Our target is carboxyvinyl-carboxyphosphonate phosphorylmutase from Lactobacillales.

Here is its sequence: MTQANLLTYLDNHPETIIPASGDGNTFTSLNSQNFPAILIDGTLAANNLIAEDSEGMLTLSEYAKFLRDMRLKKNSLLIADLQSGFGNPLNTFYSAKELERSGGDILLLNDQTYPAHTTAEPITTTPEDLIGKLRAAKDALENPATQIWIKLEGIQSYGIDGIIQRIGYLAKAGADAIAIDHYDADQLAQLAETKLPLPLMATWEPGTKQIAGISGWLDKGYLPSVIKRAQLEAINYIKQGGLTYAEK

And here is the starting design, a 68-residue minibinder: MTVQEQLDAILEMVKNAKTEDEKVAVADTFNAFLRANYEEYLEIASVDQMGAIQRVQDLGVAIKKARQ

A model of the two together, with the target as the first chain:
Amino acid sequence: MTQANLLTYLDNHPETIIPASGDGNTFTSLNSQNFPAILIDGTLAANNLIAEDSEGMLTLSEYAKFLRDMRLKKNSLLIADLQSGFGNPLNTFYSAKELERSGGDILLLNDQTYPAHTTAEPITTTPEDLIGKLRAAKDALENPATQIWIKLEGIQSYGIDGIIQRIGYLAKAGADAIAIDHYDADQLAQLAETKLPLPLMATWEPGTKQIAGISGWLDKGYLPSVIKRAQLEAINYIKQGGLTYAEK
Amino acid sequence: MTVQEQLDAILEMVKNAKTEDEKVAVADTFNAFLRANYEEYLEIASVDQMGAIQRVQDLGVAIKKARQ
Repeated sequence: MTQANLLTYLDNHPETIIPASGDGNTFTSLNSQNFPAILIDGTLAANNLIAEDSEGMLTLSEYAKFLRDMRLKKNSLLIADLQSGFGNPLNTFYSAKELERSGGDILLLNDQTYPAHTTAEPITTTPEDLIGKLRAAKDALENPATQIWIKLEGIQSYGIDGIIQRIGYLAKAGADAIAIDHYDADQLAQLAETKLPLPLMATWEPGTKQIAGISGWLDKGYLPSVIKRAQLEAINYIKQGGLTYAEK
Repeated sequence: MTVQEQLDAILEMVKNAKTEDEKVAVADTFNAFLRANYEEYLEIASVDQMGAIQRVQDLGVAIKKARQ
């Protein structure tokens, strides 16, 4: 599967959910299941590697090392989490180069200030900063097949017209696809009915109603959440000296 | 007015927007223009022009939300 063929596949199978992983156990399970791509999620990786809940606390070198380990075993395209570019546009140039060389087939750049996801509410960067980071990332790529996808996280702040405008200049600046996060169902329906210059994807979690006009879905980490619930159950059994056990 | 003439007027509004009311006016004017003319707008506007408009549009939207 090439990156161009992935976008064609998602257009033809728009209900496809791309799973997320940040640890070797989850990755191994997903890698055996013929998914076209696996997202190596920065927040899940930060939680796994350094016990932090925010991807912005994980360094490029730590993330890239994990990405290289997963590359050795992969059967799927890897979406690498470029986060908010690990700094300014110059940092983004070197980060994009490092992640491509570490096995990122697709680099996912978000529109947040760096360090990303360290506050309760998303903090959207300026248009000039995002354009500069995208241009720098495109300039850093050595393989013409490598793609850059943009995750737009500020729809509650800048609205649907803000999304439509952003998709416009991101397309002209060389982005390959767009994913929307933090949308409500009405916002997504309006975007799905809009003619846009790039493929439009959305984030997914259980209970998400998939709609026509959205070509692919990025999992927010469902499988790790299920595993964590089972771990807490098992831990409770141990704490009770084995007196209560899960036979369900 | 042609789409180019409307864009030129919006760019002038962006350049001159200083007050909160002026920034709201940019957002309202541009959002209507965008919805009506998206395909031609993409053909004629540069990335840097689009980014400059976006910055003021975002401010105008934020001001409107704060006033609600």

Every structure and outcome we discuss is computed, with binding judged by scoring predicted complexes rather than by measurement.

We begin with two mutations in the binder's third helix, G to N at position 51 and Q to R at position 54. G51 only grazes the target, while Q54 lies against the target's P127, Q165, R166 and Y169. (Residues numbered above 100 always belong to the target.) The variant ranks far worse than its parent, the starting design, and has no reliable bound pose. Larger side chains may crowd this spot, and arginine may repel R166.

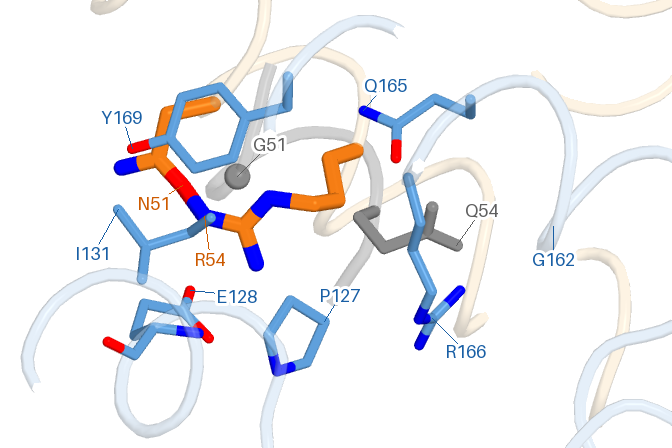
G to N at position 51 and Q to R at position 54 near P127, R166 and Y169, with old side chains gray, new ones orange and target residues blue. Each close-up shows one of several predicted models, with close polar atoms joined by dashes; only those that persist from model to model count as bonds in the text.

Next come Y to T at position 38 and D to Q at position 58. Y38, in the second helix, hydrogen-bonds to the backbone of I164 and G168 and rests against them, L196 and P197. D58 forms a salt bridge with R166. Predicted affinity is far lower, and the binder cannot be placed with confidence. Losing either the ring or the charge could be responsible.

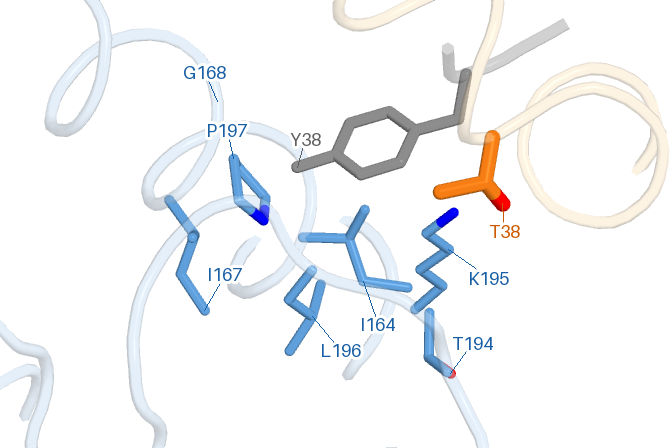
Y to T at position 38, beside I164, G168 and P197.

Now take R to V at position 35, whose arginine pairs with D161, and Y to I at position 38, over I164 and G168. This variant is far inferior by the score, with no dependable pose. Both replacements are hydrophobic, but presumably that cannot substitute for a salt bridge and tyrosine's hydrogen bonds.

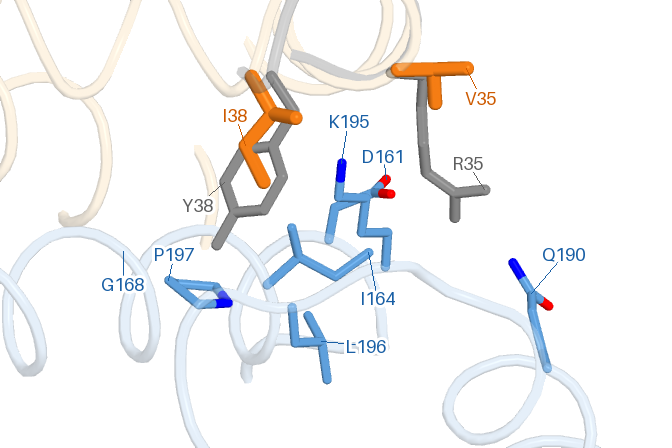
R to V at position 35 and Y to I at position 38, near D161, I164 and G168.

What about E to P at position 39 with Q to A at position 54? E39 makes a salt bridge to K195, and Q54 sits against P127 and Y169. The pair ranks far worse, leaving the binding mode uncertain. Proline tends to disrupt helices, so it is the natural suspect, although it is not tested alone.

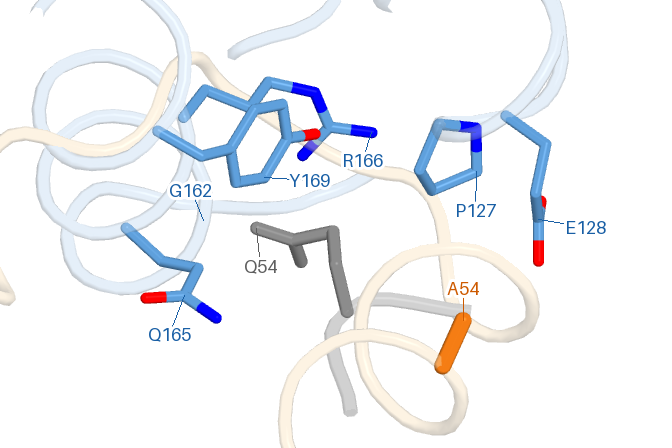
Q to A at position 54, overlaid on the parent's pose near P127, Q165 and Y169.

Still on the starting design, we have L to E at position 34 and G to A at position 51. L34 touches I164 and Q165, and G51 hovers near P127 and E128. Predicted affinity is about the same, so the parent stays. A51 now meets P127 and E128, while E34 keeps Q165 but loses I164. A small gain may offset a small loss.

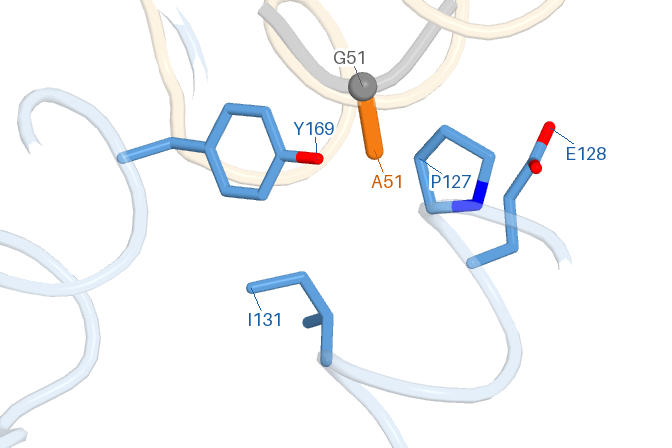
G to A at position 51, facing P127, E128, I131 and Y169.

Another variant combines L to A at position 34, next to I164 and Q165, with M to Q at position 50, where methionine covers G168 and Y169. By the score it is far inferior, and no trustworthy pose emerges. Both mutations remove hydrophobic surface that probably helps seat the binder on the target helix.

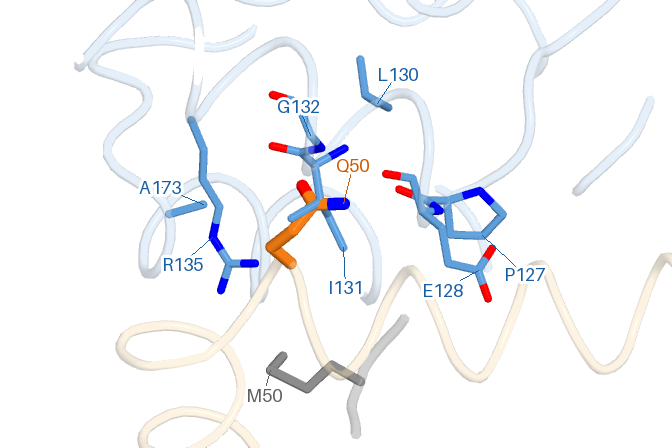
M to Q at position 50, overlaid on the parent's pose, with P127, I131 and R135.

Consider R to M at position 55 and Q to W at position 57. R55 touches P127 and pairs with E128, whereas Q57 hardly reaches the target. This variant ranks better and becomes the parent. M55 lies against T126, P127 and E128, and W57 spreads over Y158, D161, G162 and Q165. The added packing may outweigh the loss of the salt bridges from positions 55 and 35.

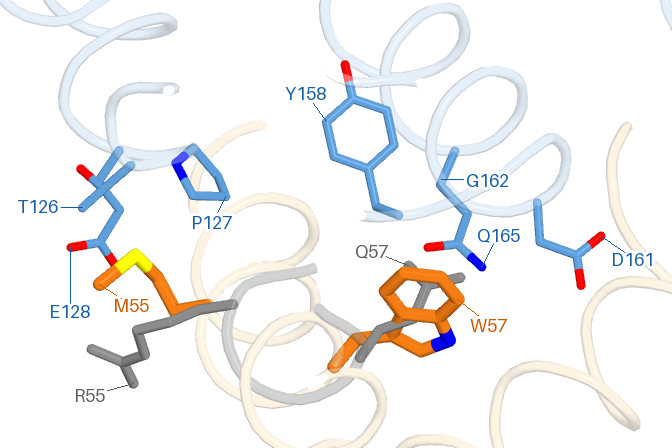
R to M at position 55 and Q to W at position 57, with P127, E128, Y158 and Q165.

On this new parent we try S to G at position 46, a loop residue that brushes K172, and D to L at position 48, the partner of R135. Predicted affinity is much lower. L48 scarcely reaches R135, and neighboring V47 loses R135, K172 and A173. A looser loop and a missing charge may together unseat this end of the helix.

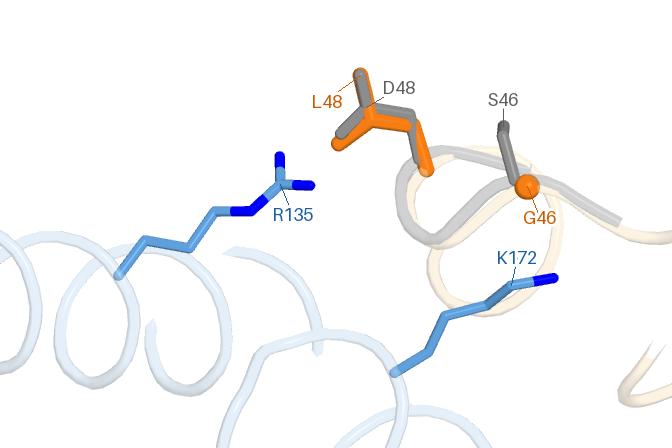
S to G at position 46 and D to L at position 48, near R135 and K172.

Back in the second helix, the mutations are Y to E at position 38 and L to F at position 42. In this parent Y38 contacts I164 and P197, and L42 contacts G168 and P197. The result ranks worse. E38 only skims I164, neither new residue rests on P197, and the E39 salt bridge disappears. Phenylalanine apparently cannot make up for the ring removed nearby.

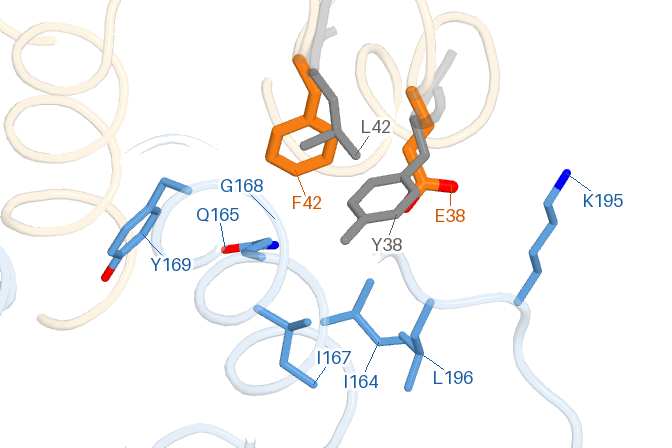
Y to E at position 38 and L to F at position 42, around I164, G168 and K195.

We turn to Q to A at position 54 with M to R at position 55. Q54 touches P127 and Y169 and hydrogen-bonds to Q165, while M55 covers T126 through E128. The variant is superior by the score, and we carry both mutations forward. A54 still meets P127 and Y169, R55 pairs with E128 again, and R35 regains D161. A small residue beside a restored charge pair seems to fit well, which also strengthens our earlier suspicion of proline at 39.

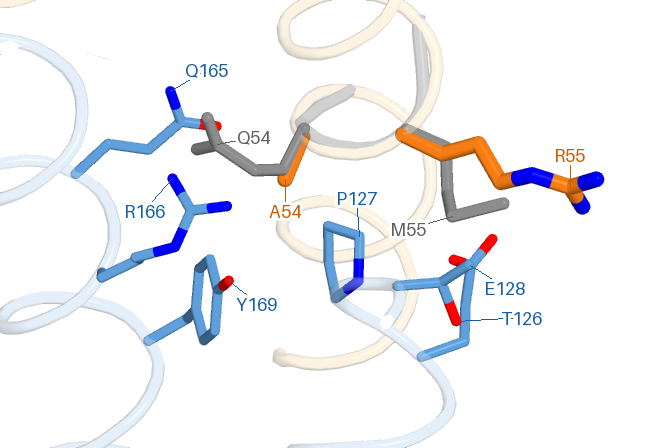
Q to A at position 54 and M to R at position 55, facing P127, E128 and Y169.

From there, take E to D at position 39 and I to M at position 53. E39 pairs with K195, and I53 makes only glancing contact with Q165. The ranking is essentially unchanged, and we keep the parent. D39 preserves the salt bridge and M53 stays peripheral, which probably explains the indifference.

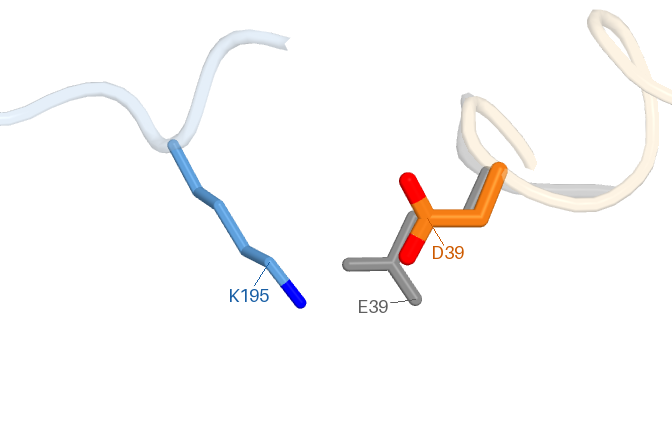
E to D at position 39, next to K195.

Next we pair V to L at position 47 with I to Y at position 53. V47 nestles among I131, R135, K172 and A173, while I53 just brushes Q165. Predicted affinity is lower. L47 trades K172 for Y169, D48 loses its salt bridge, and Y53 gains nothing. Leucine's shape may suit this patch less well, but the tyrosine could also contribute.

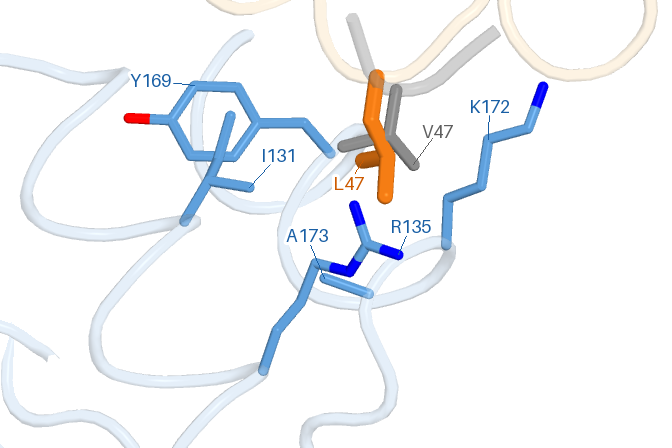
V to L at position 47, among I131, R135, Y169, K172 and A173.

Suppose that same patch instead sees V to I at position 47, along with E to D at position 39, opposite K195. This variant is level with the parent by the score and is not adopted. I47 keeps K172 and adds Y169, perhaps because it branches like valine. The salt bridges from positions 39 and 48 both vanish, so neither looks indispensable.

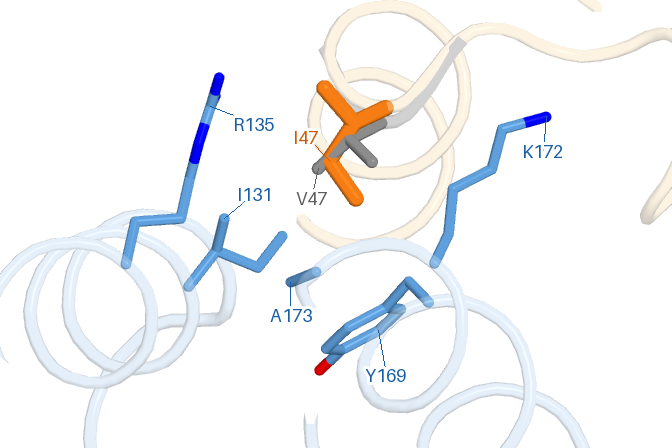
V to I at position 47, with I131, Y169, K172 and A173.

Now we have N to S at position 31, which touches D161, and A to V at position 54, which touches P127 and Y169. The variant ranks far worse. S31 largely lets go of D161, V54 contacts P127, Q165 and Y169, and Y38 no longer rests on G168. A branched residue at 54 may shift the helices, though these modest contact changes do not explain so large a drop.

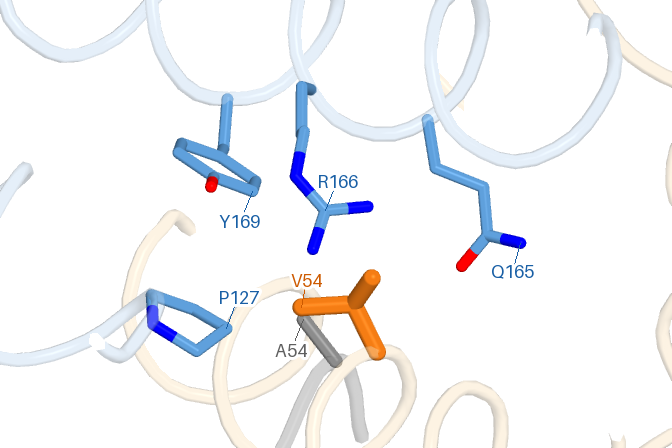
A to V at position 54, against P127, Q165 and Y169.

Then come W to Q at position 57 and L to Q at position 59. W57 covers Y158, D161, G162 and Q165, while L59 has no consistent contact with the target. Predicted affinity is higher, and this becomes the parent. Q57 touches only Q165 and Q59 stays off the interface, but L34 regains I164 and Y41 hydrogen-bonds to Q165. Removing the bulky ring may let the second helix settle, or Q59 may help indirectly. We cannot separate the two.

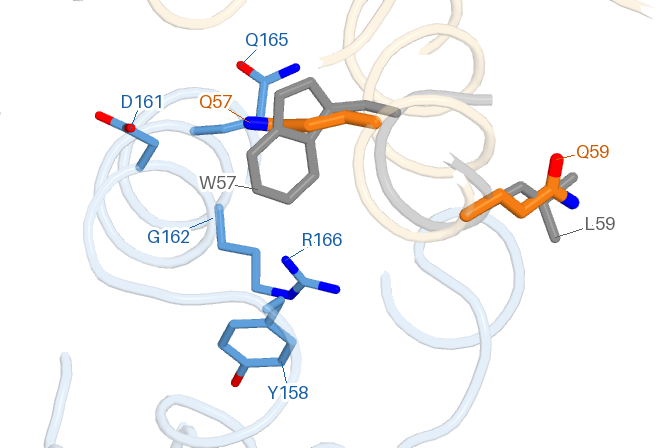
W to Q at position 57 and L to Q at position 59, with Y158, D161 and Q165.

Our next variant has A to M at position 52, which grazes E128, and D to S at position 58, the partner of R166. It is inferior by the score. M52 adds no real contact, S58 offers R166 only a hydrogen bond, and Q57 loses Q165. The missing negative charge is the likely cost.

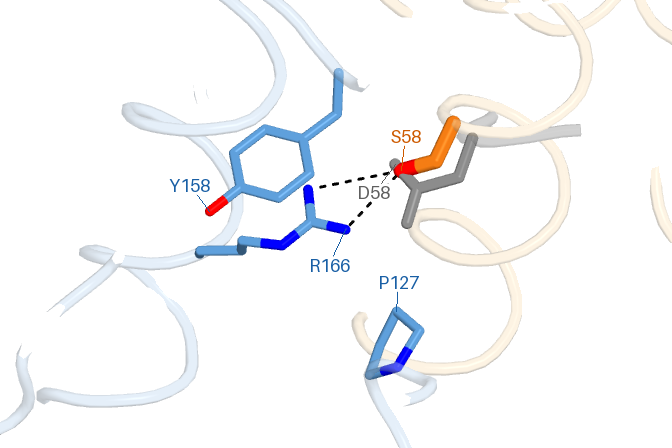
D to S at position 58, near P127, Y158 and R166.

What happens with V to I at position 47, in the patch around I131 and A173, plus D to Y at position 58, opposite R166? Predicted affinity is far lower. Y58 lies against S157 and Y158 instead of pairing with R166, I47 loses R135, and the D48 salt bridge goes too. Since an earlier parent tolerates I47, suspicion falls mainly on position 58.

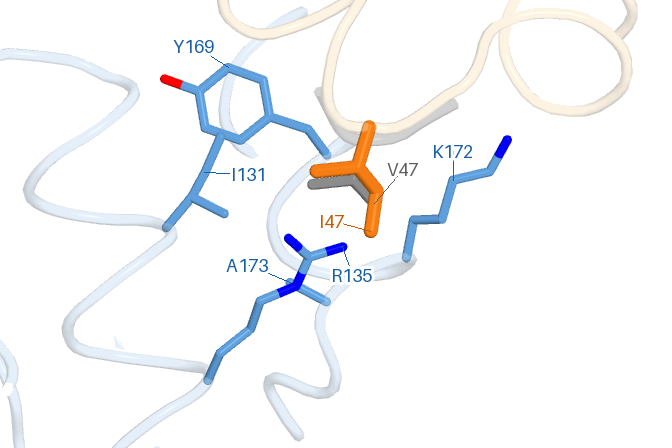
V to I at position 47, beside I131, R135, K172 and A173.

Take E to W at position 39, the partner of K195, with I to S at position 53, at the edge of Q165. This variant ranks far worse. W39 reaches K195, L196 and P197 but cannot form the salt bridge, and S53 has no lasting target contact. Meanwhile L34 loses I164 and Y41 loses Q165, suggesting that the second helix sits less well despite the new packing.

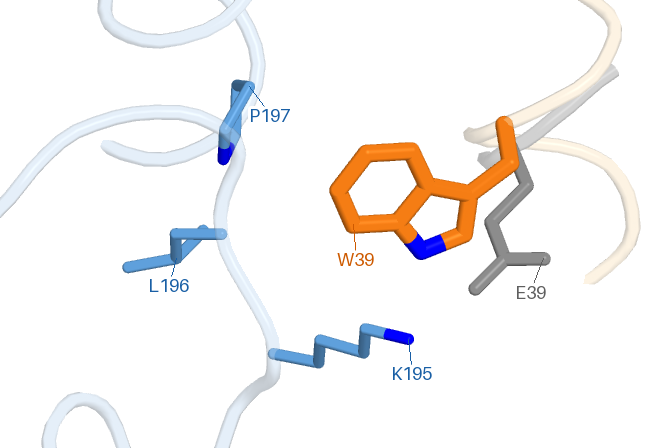
E to W at position 39, alongside K195, L196 and P197.

The best design overall is therefore the parent carrying A54, R55, Q57 and Q59, and it ranks far better than the start. Because positions 55 and 57 return to their original residues, its net mutations are just Q to A at position 54 and L to Q at position 59.

Here is its sequence: MTVQEQLDAILEMVKNAKTEDEKVAVADTFNAFLRANYEEYLEIASVDQMGAIARVQDQGVAIKKARQ

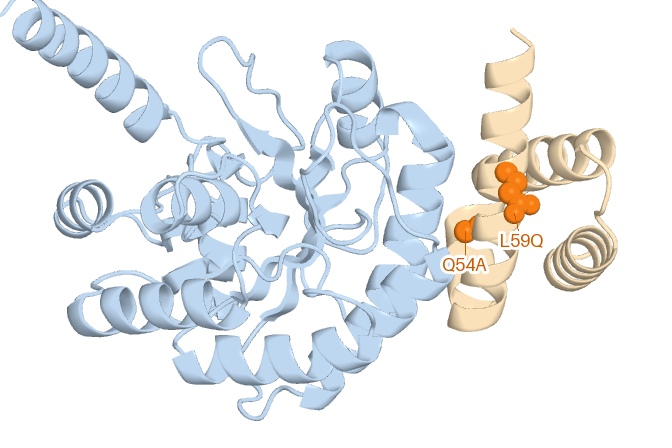
The whole final complex, with the target pale blue, the binder pale orange and the side chains that differ from the start as orange spheres.

So what does this target want? The predictions favor two binder helices fitted closely against the target helix that runs through D161 to A173. Tyrosine at 38 supplies both a ring and hydrogen bonds to the target backbone, with hydrophobic L34, L42 and M50 around it and Y41 engaging Q165. Position 47 suits valine or isoleucine, and positions 51 and 54 suit small residues: glycine or alanine at 51, alanine at 54. Glutamines at 57 and 59 are favored as a pair.

Around that center, the predictions favor complementary charges, most clearly D58 opposite R166. R35, E39, D48 and R55 pair with D161, K195, R135 and E128, respectively, though each of those bridges is absent from some variant that holds its rank. Since mutations come in pairs, the warnings are inferences: avoid replacing Y38 or D58, putting proline in the second helix, crowding positions 51 and 54, or stripping hydrophobic surface from 34 and 50 together. And a large aromatic side chain that touches more of the target does not necessarily bring higher predicted affinity.